# Editing a nanobody against a putative pre-16S rRNA nuclease

The target was a putative pre-16S rRNA nuclease from Actinomycetota.

Target sequence: MRVLGLDIGSVRVGVAISDPSGSVAVPRTVLDAKRLFDDPSELKAIVEDEGVGLLVVGLPVTMAGEEGPQADRARSAGDALGAALGVPVEYFDERLTSAEASAAMRSGGVKTRDQRGRIDAAAAALMLQAYLDSRKARRSDGK

Starting nanobody, numbered sequentially: EVQLVESGGGLVQAGGSLRLSCVASGITIGDSAMAWYRQPPGNERDWVATIAKQFILYADSVKGRFTVSRDNAKNTLYLQMNSLEPEDTATYYCWDSTNRIWGQGTLVTVSS

This is the structural model for those sequences.
């Protein structure tokens, strides 16, 4: 089953998707946040066409682990989208990807709309990959 | 304990209106994403509308005809249904995302 990862910003939503086995994340696209929440049909089409069975939404918590306004918005958005898409939702603490996401964002600088979209989709993929790796470790964890 | 109780269903002629209510207890509804779903006779439960702290979304089939709202002072979620069509006939359910619980449902029948 494929897993879809969302990095929900105020302006743009980075979208990543896993392979069918749910092991490897790749960037998929970037969506306009206002248009998405006005009409989720583009995201719904991706979910249907790719056979997505799980939505993972990044939580932008503080470095202390506290959920502020950005995390509240991400939960509110994720719950709303999961209901609309008919797909279960999990939330993933973005601190677990922060170093990798920071490196990806700094490497090219943001110059154009196309570059910003690629950075947002790449950040979603790093978050989703961290989630998939974490899930694999939990499933294979021995005593 | 969290409970959701729907009311306001009934029989209405096509083109008519109804307002559904969902009274919540055991939670403060302003903190949760809440939704309306419906289950037409003999069919699966379909999403209708969601109200979250910062977002309101509608299924295409009800957009422009239905309005979801809530009154935090009464701890109540509403669904205003206008221009009802026979295809809107279903049992309507209230759903709370935080506790993942359903209400008992209220039946809406739209006659042609």
């Amino acid at each position: 089953m494929r897993v879809l990862g969302l990095d929900i910003g105020s302006v743009r939503v980075g979208v990543a998707i896993s392979d069918p086995s749910g092991s490897v994340a790749v960037p998929r696209t970037v969506l306009d946040a206002k248009r998405l929440f006005d009409d989720p049909s583009e995201l719904k089409a991706i979910v249907e066409d790719e056979g997505v069975g799980l939505l993972v939404v990044g939580l932008p918590v503080t470095m202390a682990g506290e959920e502020g306004p950005q995390a509240d918005r991400a939960r509110s958005a994720g719950d709303a989208l999961g209901a609309a898409l008919g797909v279960p939702v999990e939330y993933f603490d973005e601190r677990l990807t922060s170093a990798e996401a920071s490196a990806a964002m700094r490497s090219g600088g943001v110059k154009t709309r196309d570059q910003r979209g690629r950075i947002d989709a790449a950040a979603a993929a790093l978050m989703l990959q961290a989630y998939l790796d974490s899930r694999k470790a939990r499933r294979s964890d021995g005593k | 304990e969290v409970q959701l109780v729907e009311s306001g269903g009934g029989l209405v002629q096509a083109g008519g209106s109804l307002r559904l209510s969902c009274v919540a207890s055991g939670i403060t509804i302003g903190d949760s994403a809440m939704a309306w779903y419906r289950q037409p006779p003999g069919n699966e439960r379909d999403w209708v509308a969601t109200i979250a702290k910062q977002f309101i979304l509608y299924a295409d089939s009800v957009k422009g005809r239905f309005t979801v709202s809530r009154d935090n002072a009464k701890n109540t979620l509403y669904l205003q249904m206008n221009s009802l069509e026979p295809e809107d006939t279903a049992t309507y359910y209230c759903w709370d995302s935080t506790n993942r619980i359903w209400g008992q449902g209220t039946l809406v029948t739209v006659s042609s």

All structures and binding effects described here were computed, and none was measured.

## Round 1: A33L and L57R

With A33L and L57R, the binder was predicted to bind far less readily. Its Ala33 in CDR1 had rested against target Asp79, and its Leu57 in CDR2 against target Phe37 and Pro40. The variant had no reliable pose. Either the added bulk or the new charge could have been responsible, and both edits were dropped.

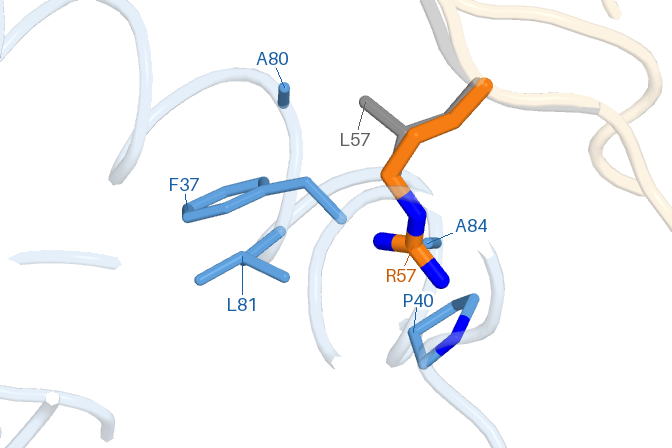
L57R overlaid on the parent pose, with the old side chain gray, the new one orange and target residues, including Phe37 and Pro40, blue. These views use one predicted model apiece and draw its polar contacts as dashes; the text counts only contacts that most of the models share.

## Round 2: L57K

If L57K were made, binding would probably be severely compromised, so it was set aside. Leucine had offered a nonpolar surface to target Phe37 and Pro40. The lysine variant could not be placed confidently, plausibly because those rings cannot compensate a charge for lost water.

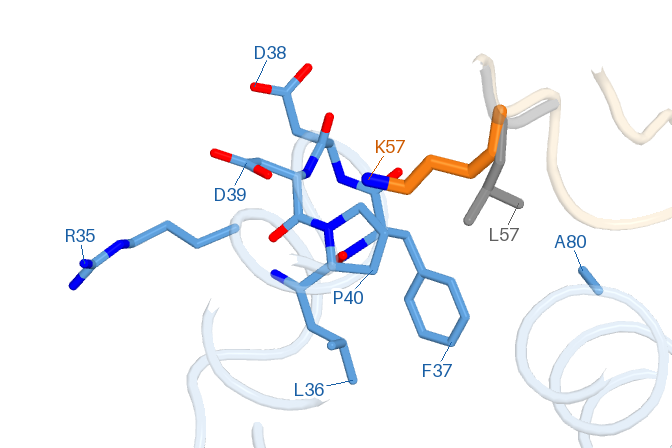
L57K overlaid on the parent pose, near target Phe37, Asp38, Asp39 and Pro40.

## Round 3: L57F and S97A

The L57F and S97A variant was dropped, with far worse predicted binding and no dependable pose. Phenylalanine put more bulk where leucine had met target Phe37 and Pro40, while alanine removed the CDR3 hydroxyl that had hydrogen-bonded to target Asp79. The two effects could not be separated.

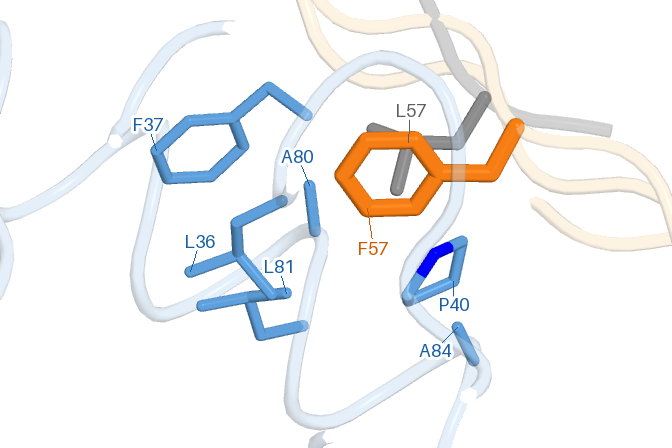
L57F beside target Phe37, Pro40 and Leu81.

## Round 4: A33K

Benchmarked against the parent sequence, A33K ranked far lower for predicted binding and was discarded. Lysine might have paired with target Asp79, which alanine had touched, but no convincing complex emerged. The site may have been too tight for a long side chain.

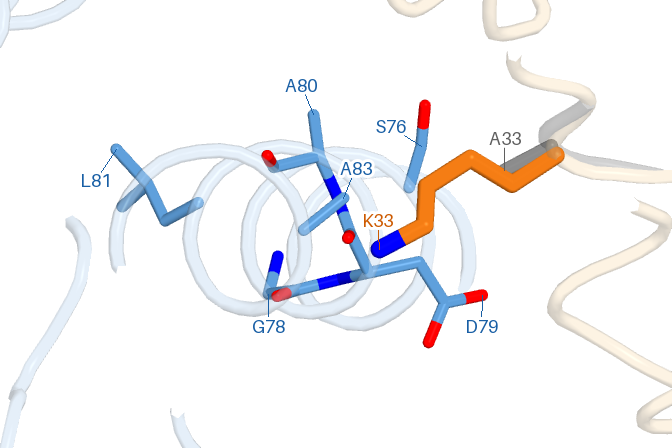
A33K overlaid on the parent pose, near target Asp79, Ala80 and Ala83.

## Round 5: Q54E

According to the prediction, Q54E bound worse than the parent sequence, which was retained. Binder Gln54 had lain against target Arg73 and made a backbone hydrogen bond to target Ser76. Glutamate left the pose uncertain. Repulsion from nearby target Asp72 may have outweighed any attraction to the arginine.

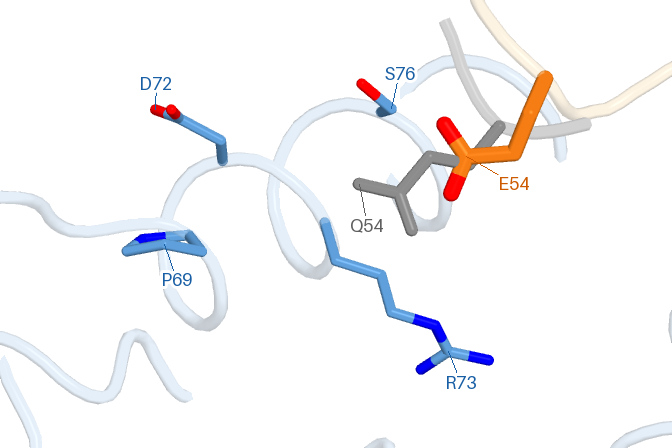
Q54E with target Asp72, Arg73 and Ser76.

## Round 6: L57R

Logged L57R alone. Predicted affinity worsened sharply, and the edit was rejected. Leucine's contacts with target Phe37 and Pro40 gave way to an unresolved pose. As with lysine, a long, charged side chain seemed unsuited to this patch, and this edit could by itself have accounted for round 1.

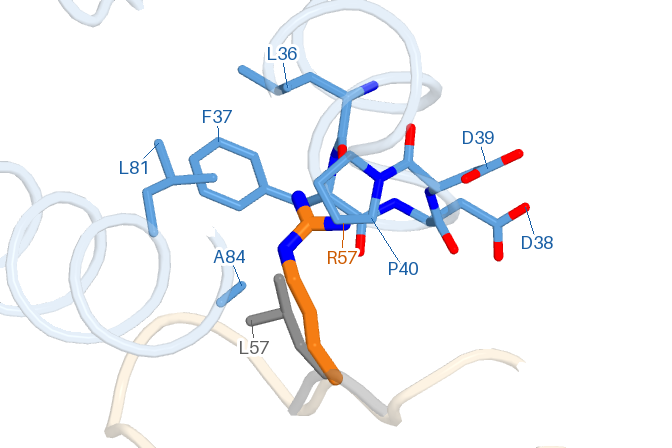
L57R overlaid on the parent pose, near target Phe37, Asp39 and Pro40.

## Round 7: Q54Y and F55D

With Q54Y and F55D, the binder was predicted to bind far more readily, and this variant became the parent sequence.

Binder Tyr54 kept glutamine's contact with target Arg73 and its backbone hydrogen bond to target Ser76. It added packing against target Asp72 and Ser76 and a hydrogen bond to Asp72, as suits a broad ring with a polar tip. Binder Phe55 had covered target Phe37, Arg73, Ser76 and Ala77. The smaller Asp55 still touched Ala77, and hydrogen-bonded to that residue's backbone and to Ser76. Unedited binder Lys53 also gained packing and a salt bridge with target Asp72.

This polar network probably anchored CDR2 on the helix, though neither edit could be credited alone.

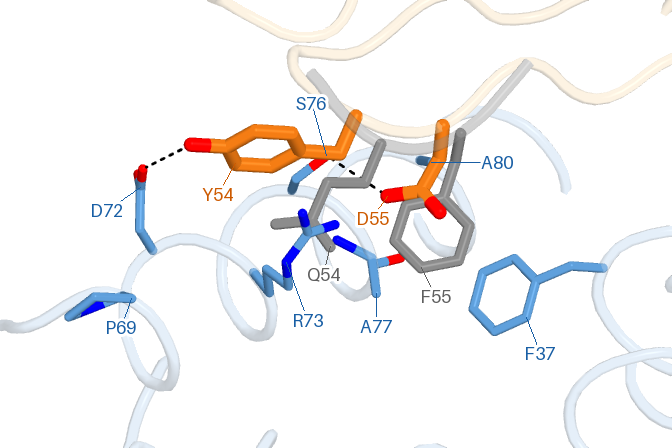
Q54Y and F55D with target Asp72, Arg73, Ser76 and Ala77.

## Round 8: A52F

If A52F were made, binding would be expected to suffer badly, so the parent sequence stood. Binder Ala52 had fitted against target Ser76 and Ala80. No trustworthy pose accommodated phenylalanine, which suggested too little room for a ring beside the helix.

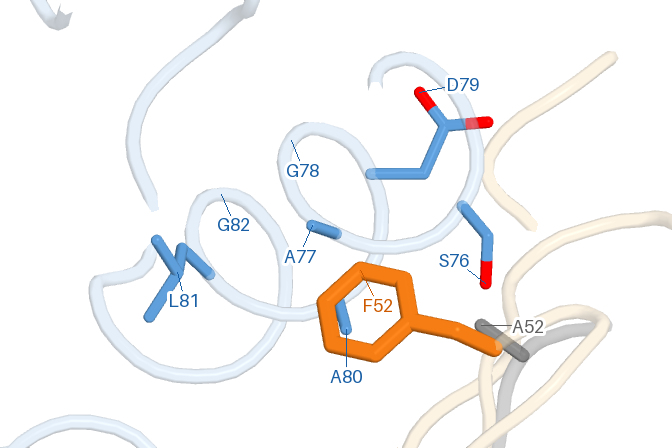
A52F overlaid on the parent pose, near target Ser76, Asp79 and Ala80.

## Round 9: S97T

The S97T variant brought no clear gain or loss in predicted binding and was not kept. Binder Ser97 by then only grazed target Asp79. Threonine brushed target Asp79 and Ala83, apparently too lightly to matter.

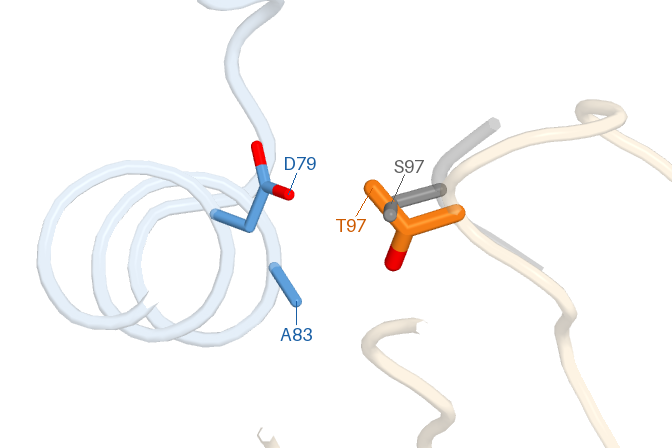
S97T with target Asp79 and Ala83.

## Round 10: A33F and Y58F

Benchmarked against the parent sequence, A33F with Y58F ranked far lower for predicted binding and was dropped. Binder Ala33 had sat against target Asp79, whereas binder Tyr58 scarcely reached target Asp38. Crowding at position 33 seemed the likelier reason that no reliable pose remained, but the edit was not isolated.

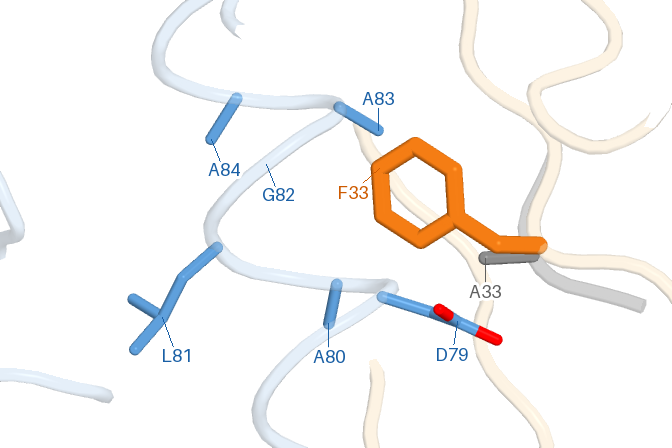
A33F overlaid on the parent pose, near target Asp79, Ala80 and Ala83.

## Round 11: T50Y and L57H

According to the prediction, T50Y with L57H bound far worse than the parent sequence, and neither was kept. Binder Thr50 had nestled against target Ala80 and Ala83, and binder Leu57 against target Phe37. The variant's placement was uncertain. Tyrosine may have crowded the helix, histidine may have been too polar, or both.

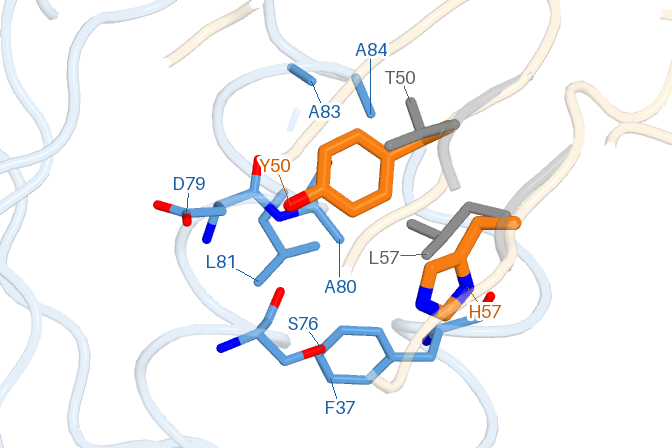
T50Y and L57H overlaid on the parent pose, near target Phe37, Ala80 and Ala83.

## Round 12: S97N

Logged S97N. Predicted affinity improved, and the edit joined the parent sequence. Where serine had skimmed target Asp79, Asn97 packed against target Ala83 and hydrogen-bonded to the backbone of target Val87. Binder Tyr37 and Arg100 gained hydrogen bonds to the target backbone at Ala84 and Gly86, respectively. The amide, reaching farther than the hydroxyl of serine or threonine, probably helped secure the loop beyond the helix.

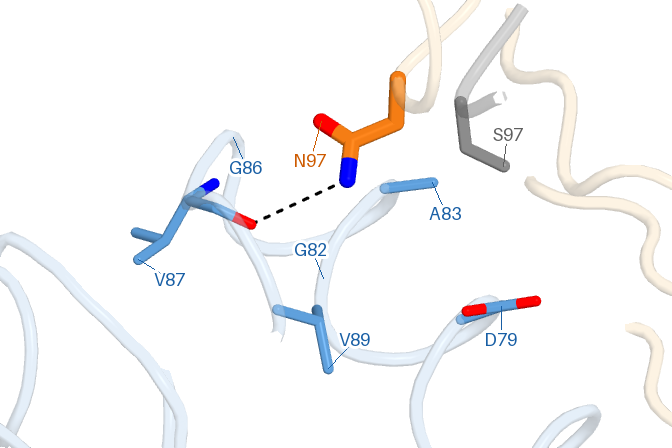
S97N with target Asp79, Ala83, Gly86 and Val87.

## Round 13: I56V

With I56V, the binder was predicted to bind about as before, and isoleucine was retained. Its faint contact with target Phe37 disappeared with the shorter valine, as did the packing of binder Asp55 against target Ala77. Neither seemed to contribute much.

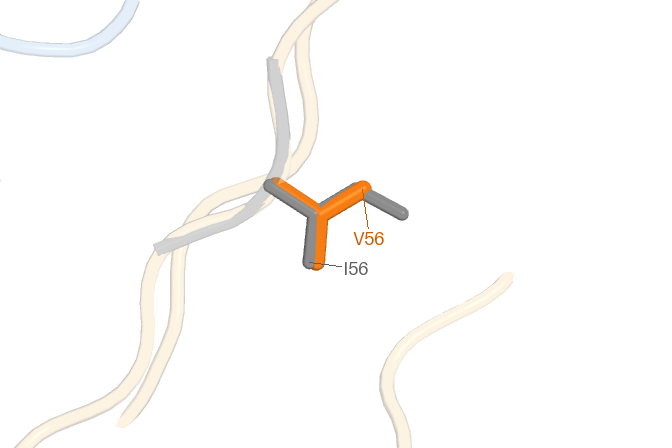
I56V, with no target residue close enough to draw.

## Round 14: D55G

If D55G were made, binding would probably be greatly weakened, so aspartate stayed. Glycine removed the side chain that had engaged target Ser76 and Ala77, and no credible pose was found. Since the Ala77 packing had seemed dispensable in round 13, lost hydrogen bonds or a floppier loop were likelier causes.

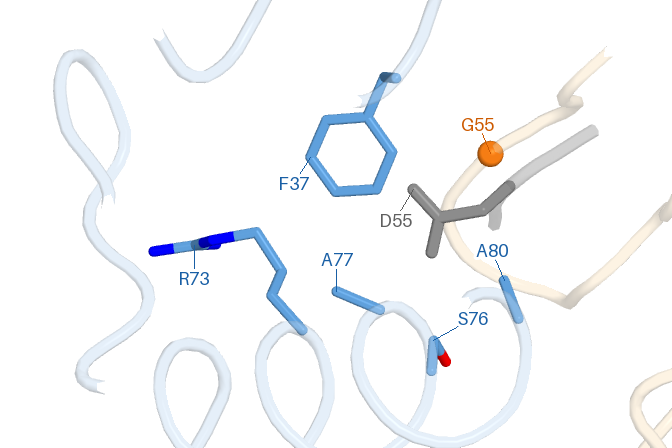
D55G with target Phe37, Ser76 and Ala77.

## Round 15: Y58G

The Y58G variant showed no real gain or loss in predicted binding and was not adopted. Glycine, like tyrosine, made only marginal contact with target Asp38, and binder Asp55 again lost its packing against target Ala77. The ring appeared to add little to the interface.

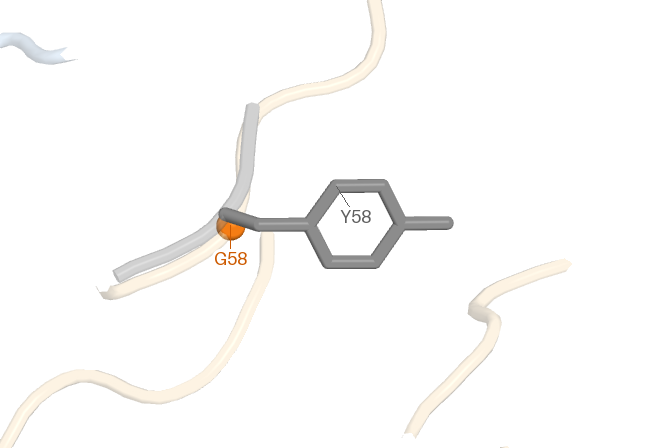
Y58G, with no target residue near enough to show.

## Round 16: Y58F and N97R

Benchmarked against the parent sequence, Y58F with N97R ranked far lower for predicted binding and was discarded. No dependable pose emerged. Binder position 58, only lightly touching target Asp38, had tolerated even glycine, so suspicion fell on Arg97. It may have been too long to reproduce asparagine's fit with target Ala83 and Val87, though it was not tested alone.

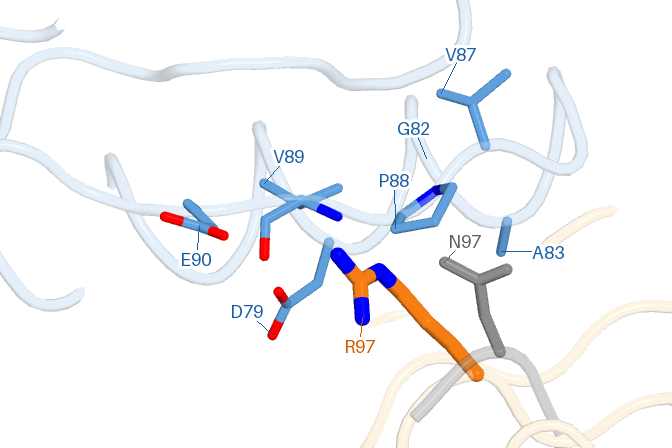
N97R overlaid on the parent pose, near target Ala83, Val87 and Pro88.

## Round 17: A52Y and Y54L

According to the prediction, A52Y with Y54L bound far worse than the parent sequence, and the pair was dropped. Tyrosine added bulk where binder Ala52 had met target Ala80, while leucine lacked the ring and hydroxyl with which binder Tyr54 had engaged target Asp72. Either change could have left the pose unresolved.

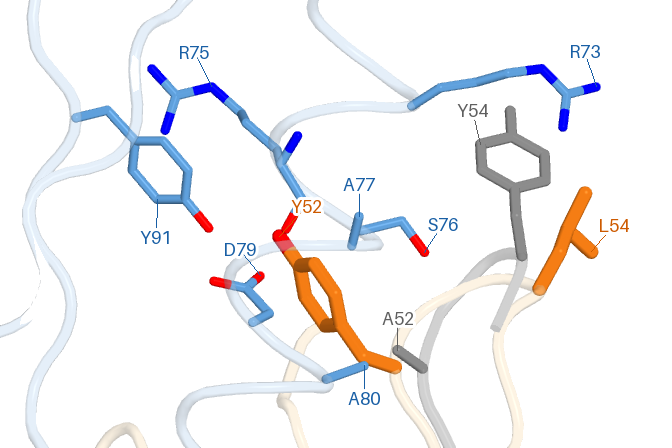
A52Y and Y54L overlaid on the parent pose, near target Arg73, Ser76 and Ala80.

## The design with Q54Y, F55D and S97N

The best design came from round 12 and carried Q54Y, F55D and S97N. Its interface was modelled with confidence, and its predicted binding was far better than that of the starting nanobody.

Final sequence: EVQLVESGGGLVQAGGSLRLSCVASGITIGDSAMAWYRQPPGNERDWVATIAKYDILYADSVKGRFTVSRDNAKNTLYLQMNSLEPEDTATYYCWDNTNRIWGQGTLVTVSS

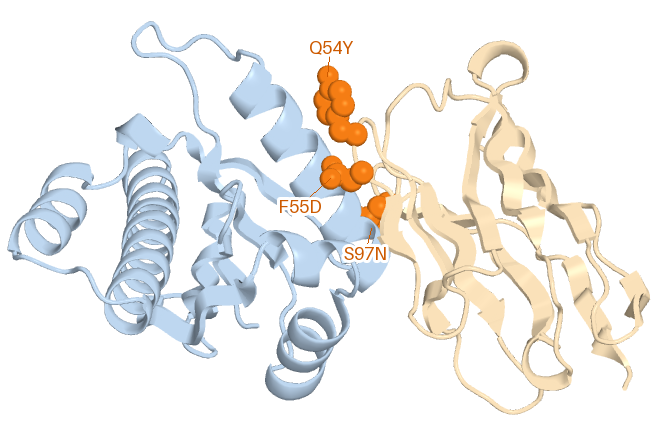
The whole final complex, with the target pale blue, the binder pale orange and the Q54Y, F55D and S97N side chains as orange spheres.

## What the predictions favored

The predictions favored polar anchors at both ends of the target helix running from Asp72 to Leu85. Near its start, binder Lys53 supplied a positive charge, Tyr54 a hydrogen-bonding ring and Asp55 a short acceptor. At its end and in the following loop, binder Asn97, Tyr37 and Arg100 hydrogen-bonded to the target backbone. Asparagine did better at position 97 than serine or threonine.

Between the anchors, small binder residues Ala33, Thr50 and Ala52 lay close against target Asp79 and Ala80. Alongside, binder Leu57 gave target Phe37 and Pro40 a medium-sized nonpolar partner, and the unedited framework Trp47 covered target Pro40 and Ala84. Binder positions 56 and 58 tolerated smaller residues without benefit.

The clearest things to avoid in the binder were a positive charge at 57, lysine at 33, an aromatic ring at 52 and glycine at 55. Other large residues at 33, tyrosine at 50, rings at 57 and arginine at 97 also looked unfavorable, but that evidence came only from paired edits.